Biochemist: The target is a putative TPR-repeat-containing protein from Prevotellaceae.

Target sequence: MKRNEERIAQLETELSVSNEKLTEIRKSLMRNEAEMLAKQNEHMLFKEKHRELLIADLADTDVYKLYYTPNAVPSSADYHRLVEALNKAYNNFTKRLKEFYPDINDNEVWICCMVKAGLSSKEICNISPYSYSSLGMAKSRLYFKMFQKKGGAKDLDHFIKEL

Starting antibody Fv, heavy chain (HC) and light chain (LC): VH: EVQLLESGGGLVQPGGSLRLSCAASGFTISDADMGWVRQAPGKGLEWVSSIKDIGGNTYYADSVKGRFTISRDNSKNTLYLQMNSLRAEDTAVYYCAKADVDLDSPAFAYWGQGTLVTVSS VL: DIQMTQSPSSLSASVGDRVTITCRASQYFFSFFNWYQQKPGKAPKLLIYSETSLDSGVPSRFSGSGSGTDFTLTISSLQPEDFATYYCQQTNAGYLTFGQGTKVEIK

Folding the sequences together gives this model.
């Protein structure tokens, strides 16, 4: 009887010490996890700020201003400058677009570039041969070719803005 | 069914003015790109002017810029071409044309019968 | 300014012949090329839009090809109703330009 009570007390002491060690390990793990999350958030905020600066630089380019000029007639060289500027600002946008849908043609890439640059359908119509109706049809057709499901011009615009 | 009917052609002296009308039916005139294309006797087609479906932006051939004005009246579903300071070289059949709204690129798919304008002294 | 050079200006052909009409444009990018047919005393009719696409109801003997500045209309086997004048047309932004036309006549 007395020997069993001493064994129980010893086991209870060993359990208490083990639980304290486990608690300290859990606290250390939680602290390290919180520090890693804080560093990941800081890295994400830095990347976001860097992208904002690249987009601001894009807005100051001559080619970007040209595409926002009503009744402008962009040349082939202006298109290539736009592609270069968008790829710089948006992490190789046209390359990633072609990887997503390899059968995309040049007119469709051009539409996607103008959408990525932030031009509205009206603004695109001001500097291209498209009417509002023909542009809407072209966007809807491209969306169907990419996703094999029915969608409108807004569905393409949303996808391109997120890409 | 889309129909375009031009009117207002006739004989006019050099320096005179004339207004062409294109009465449209089967569609709302503001929903499509529209334009005027002319053809001088025995000659080819020449684009004159266009008006866009959205925003109503207007475009003119260099030969008519500053003298001709394209417009539309949505209440009458009618396209107009106001022609001022007319010259002998403006003598032509004038066609009204409409883009097909179901195409994914612009093309004049619908045409009127034409109206003759003769500029002669 | 866009210039369209269409070739030939006229040709004579027999029923069943293969006919080729060419059109060359100045160097504008992201424009659309269309082909029109016009019979005497009639309004033009759209045949081909966007370089290669047949308009509704256009027979499959008509085909369009080309890119950049050089475009071709082909009639694989000429029919009696195909004797007409053919025009190429370019749209660049809001501006349109027609070729001078090709008259296809009965030999």

Structural biologist: None of these binders has been made or tested, so all structures and outcomes are computed.

Biochemist: Numbering sequentially along each chain, the first trial is HC I54->E in CDR-H2. The isoleucine rests against target K122, C125 and Y132. Which direction does binding move?

Structural biologist: It is predicted to stay flat. Glutamate keeps only Y132, while HC N57 gains a hydrogen bond to target N71. Isoleucine seems dispensable, but it stays.

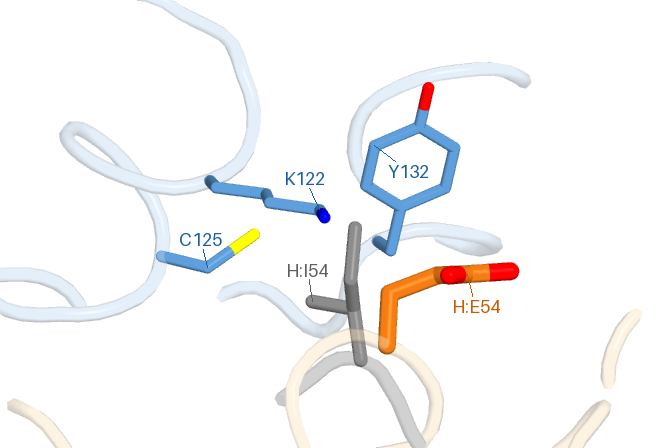
HC I54->E beside target K122, C125 and Y132, with the old side chain gray, the new one orange and target residues blue. Each close-up shows one of several predicted models, with close polar atoms joined by dashes; the description keeps to bonds found in a majority of the models.

Biochemist: Next is HC D53->N + D102->Q. D53, in CDR-H2, sits against target S131 and Y132 and hydrogen-bonds to the backbone of Y132 and S133. D102, in CDR-H3, grazes target M137. Would this variant improve on the running best?

Structural biologist: No, it is a large predicted setback, with no reliable docking position. Both mutations remove a negative charge, and this trial cannot separate their effects.

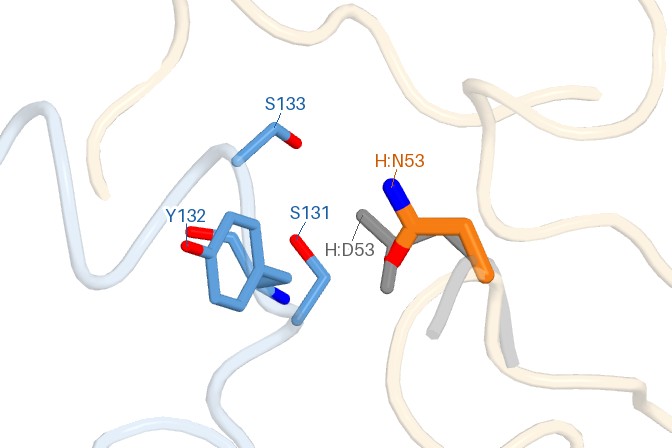
HC D53->N laid onto the earlier pose, with target S131, Y132 and S133.

Biochemist: HC L103, in CDR-H3, brushes target S133, S134 and M137. Any binding penalty from L103->Y?

Structural biologist: None predicted, and no bonus either. Tyrosine only skims target S134 and M137, so the ring apparently finds little to grip. Leucine stays.

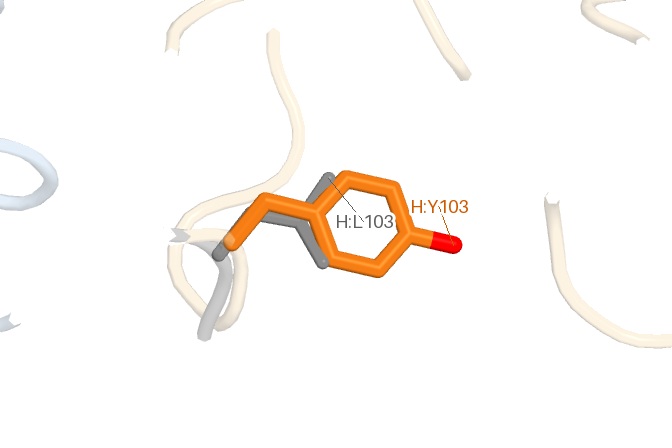
HC L103->Y, with no target residue close enough to draw.

Biochemist: Is binding worse or better with HC D53->I alone, replacing the aspartate beside target S131 through S133?

Structural biologist: Far worse, by prediction, and no convincing complex emerges. Isoleucine's side chain cannot hydrogen-bond, which probably leaves that target backbone without a partner. Losing D53 could therefore explain the earlier pair too.

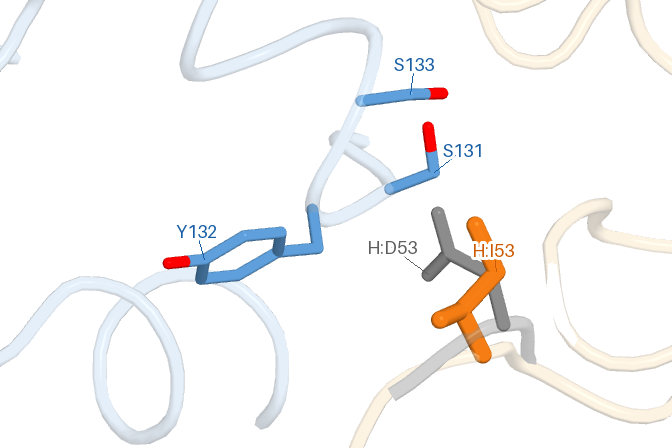
HC D53->I laid onto the earlier pose, with target S131, Y132 and S133.

Biochemist: How would binding shift with HC L103->F + D104->W? L103 is peripheral, while D104 lies against target M137, A138 and R141, forming a salt bridge with that arginine.

Structural biologist: It is expected to weaken. Phenylalanine skims target S134 and M137, tryptophan keeps only A138, and CDR-H2 loses contacts with target S131 and C125. Since tyrosine is tolerated at HC 103, I suspect the lost salt bridge, though neither mutation is isolated.

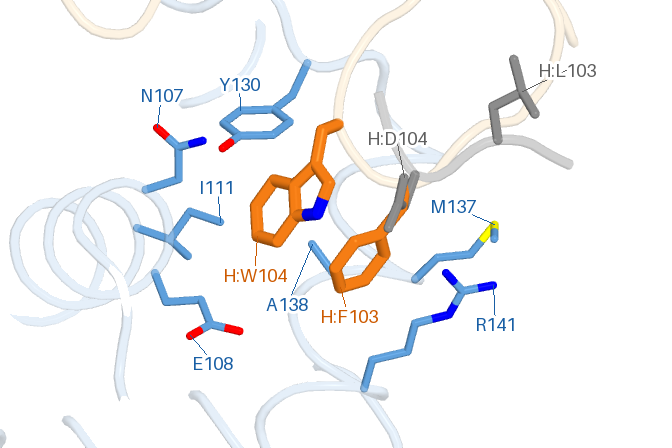
HC L103->F + D104->W, with the old binder laid onto the new pose, near target residues including M137, A138 and R141.

Biochemist: LC F30, in CDR-L1, nestles against target Y79, D106, N107 and W110. Which way does binding go with F30->I?

Structural biologist: Nowhere, in the prediction. Isoleucine keeps all but D106, and HC I54 slips off target C125. A smaller hydrophobic side chain seems sufficient here, but phenylalanine stays.

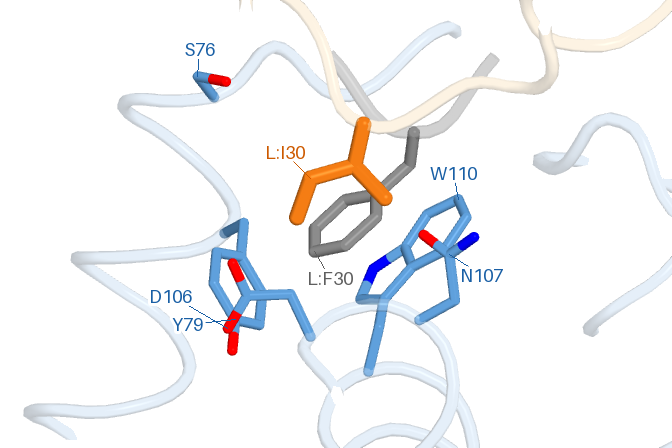
LC F30->I among target S76, Y79, D106, N107 and W110.

Biochemist: LC N92, in CDR-L3, just reaches target V73. Would swapping in N92->R improve our hit?

Structural biologist: Yes, a predicted improvement, and it becomes the running best. Arginine settles against that valine, probably using its long aliphatic stem, although HC K52 loses a hydrogen bond to the target S128 backbone.

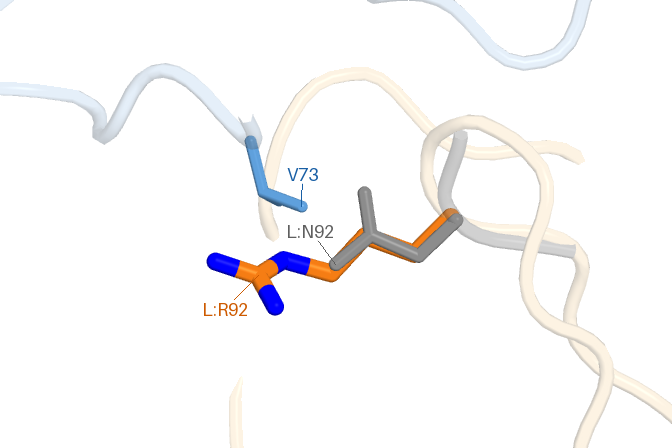
LC N92->R beside target V73.

Biochemist: Any penalty from HC D53->H + P106->M? D53 holds the target backbone at Y132 and S133, and P106, in CDR-H3, leans on target P129 and Y130.

Structural biologist: Yes, a heavy predicted penalty, and the binder's placement becomes uncertain. Losing the aspartate may be enough, so methionine cannot be judged separately.

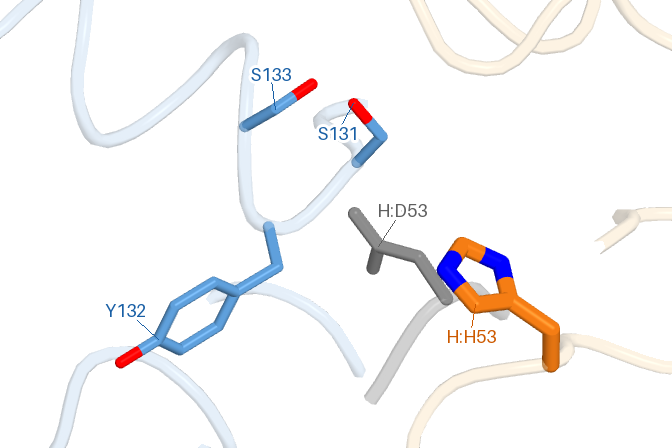
HC D53->H near target S131, Y132 and S133.

Biochemist: HC V101, in CDR-H3, rests on target S133. Is binding worse or better with V101->P?

Structural biologist: Neither; it is modelled as unchanged. Proline lightly touches target S133 and M137, suggesting that valine's closer fit matters little. Valine stays.

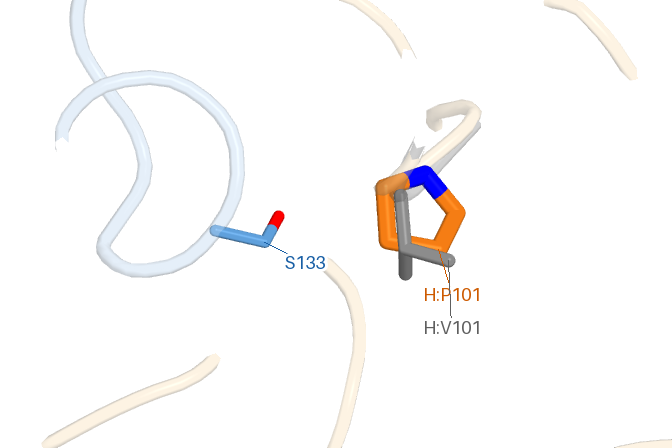
HC V101->P beside target S133.

Biochemist: How would binding shift with HC D102->Y + LC A93->L? The aspartate grazes target M137, and the alanine, in CDR-L3, contacts target V73 and S128.

Structural biologist: It is predicted to strengthen, and both mutations carry forward. The tyrosine's backbone hydrogen-bonds to target R141, and leucine lies against target I127 and S128. HC D53 adds a hydrogen bond to target S133 and LC F29 reaches target W110, while HC Y59 and LC T91 lose contacts. Leucine may fill hydrophobic space better, but neither mutation can take sole credit.

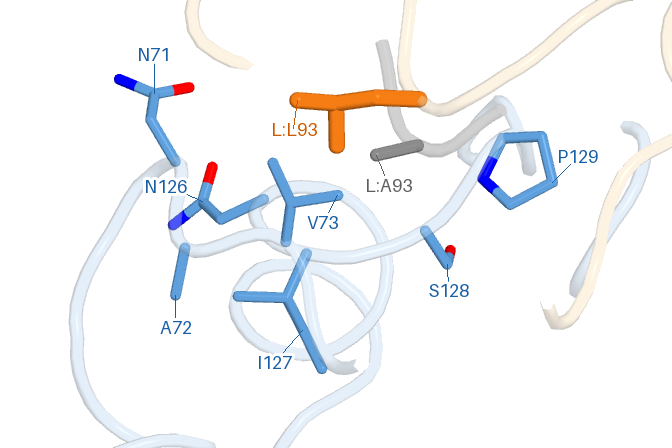
LC A93->L near target residues including V73, I127 and S128.

Biochemist: HC G55, in CDR-H2, hardly meets target K122. Which direction does binding move with G55->Y?

Structural biologist: Upward, by prediction, giving a new running best. Tyrosine spreads across target S121, K122, C125 and Y132 and hydrogen-bonds to the K122 backbone. HC D53 gains a hydrogen bond to target S131 as HC D33 loses its packing there. The ring likely covers helical surface that glycine leaves bare.

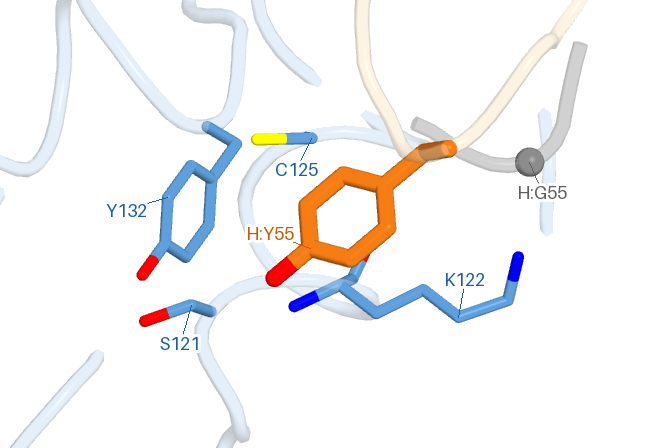
HC G55->Y against target S121, K122, C125 and Y132.

Biochemist: HC K52, also in CDR-H2, hydrogen-bonds to the target backbone at C125, S128 and Y130. Would K52->E improve on the running best?

Structural biologist: No, it is a severe predicted setback. Glutamate loses those bonds and only brushes target C125 and Y130, while HC D53 and LC F30 also shift contacts. Lysine presumably donates to a cluster of backbone carbonyls, which would repel a carboxylate.

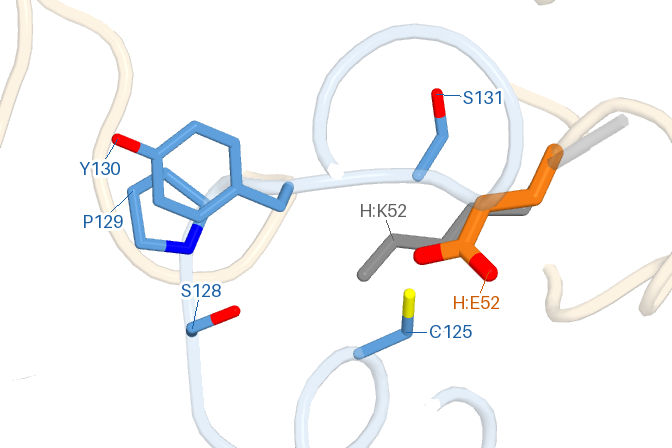
HC K52->E near target C125 and S128 through S131.

Biochemist: LC F33, in CDR-L1, has no lasting contact with the target. Any penalty from F33->L?

Structural biologist: None; it is a predicted bonus and joins the running best. Leucine makes no lasting contact either, but its neighbors rearrange. LC F29 leaves target S75, S76 and Y79 for P129, LC F32 meets target N107, and the LC S31 backbone hydrogen-bonds to N107. The effect is probably indirect, through the loop's shape.

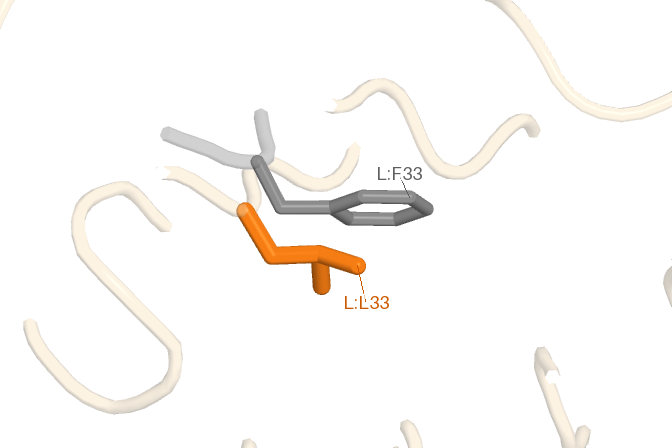
LC F33->L, with no target residue near enough to show.

Biochemist: HC Y102 bonds to target R141 through its own backbone. Is binding worse or better with Y102->W?

Structural biologist: Neither, as computed. Tryptophan keeps that bond and adds contact with target M137. The bond needs no particular ring, though the contacts don't explain why the extra packing earns nothing. Tyrosine stays.

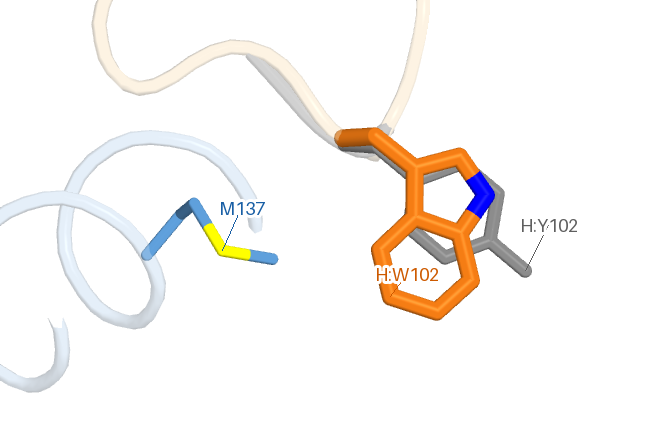
HC Y102->W beside target M137.

Biochemist: HC D53 now hydrogen-bonds to target S131 and S133 as well as the Y132 and S133 backbone. How would binding shift with D53->W?

Structural biologist: It would likely weaken sharply, and no trustworthy pose is found. Like asparagine, isoleucine and histidine, tryptophan lacks the compact carboxylate that this site appears to need.

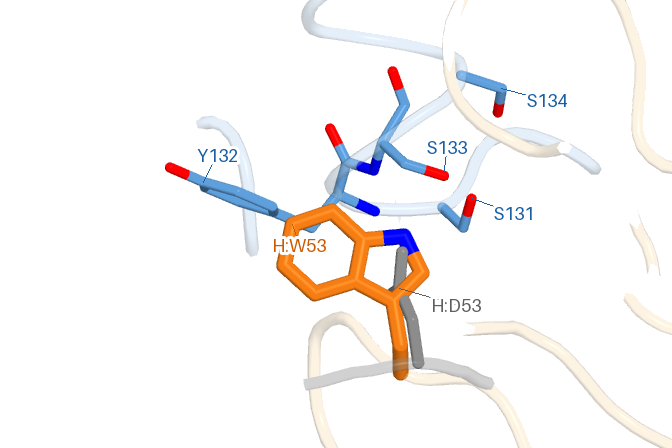
HC D53->W laid onto the earlier pose, with target S131 through S134.

Biochemist: Which design is best overall?

Structural biologist: The one carrying HC G55->Y + D102->Y and LC F33->L + N92->R + A93->L. It is predicted to bind far better than the start, with a confidently modelled interface.

Final sequence: VH: EVQLLESGGGLVQPGGSLRLSCAASGFTISDADMGWVRQAPGKGLEWVSSIKDIYGNTYYADSVKGRFTISRDNSKNTLYLQMNSLRAEDTAVYYCAKADVYLDSPAFAYWGQGTLVTVSS VL: DIQMTQSPSSLSASVGDRVTITCRASQYFFSFLNWYQQKPGKAPKLLIYSETSLDSGVPSRFSGSGSGTDFTLTISSLQPEDFATYYCQQTRLGYLTFGQGTKVEIK

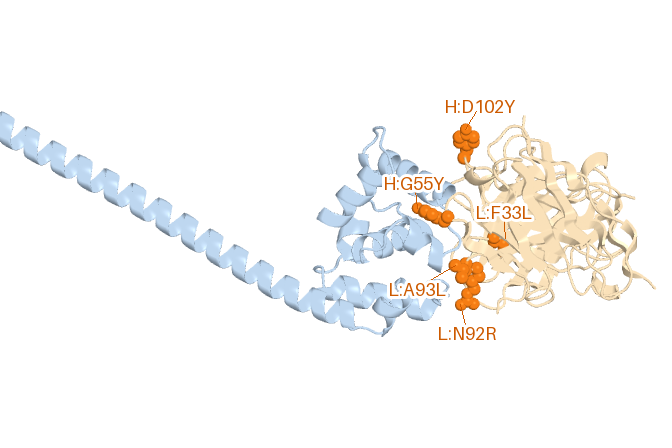
The final complex, with the target pale blue, the binder pale orange and the changed side chains as orange spheres.

Biochemist: What does this target want from a binder?

Structural biologist: The predictions favor a charged pair reading the target backbone from C125 to S133: lysine at HC 52 and aspartate at HC 53. Avoid reversing the first or replacing the second. They also favor keeping HC D104 opposite target R141, though that evidence comes from a paired mutation.

Around those anchors, they favor tyrosine at HC 55 over target K122 and C125, arginine at LC 92 against target V73, and leucine at LC 33, apparently to shape CDR-L1. HC Y102 and LC L93 are favored together. Either phenylalanine or isoleucine serves at LC 30, against target Y79 and W110. The alternatives tried at HC 54, 101 and 103 bring no predicted gain, nor does a larger ring at HC 102.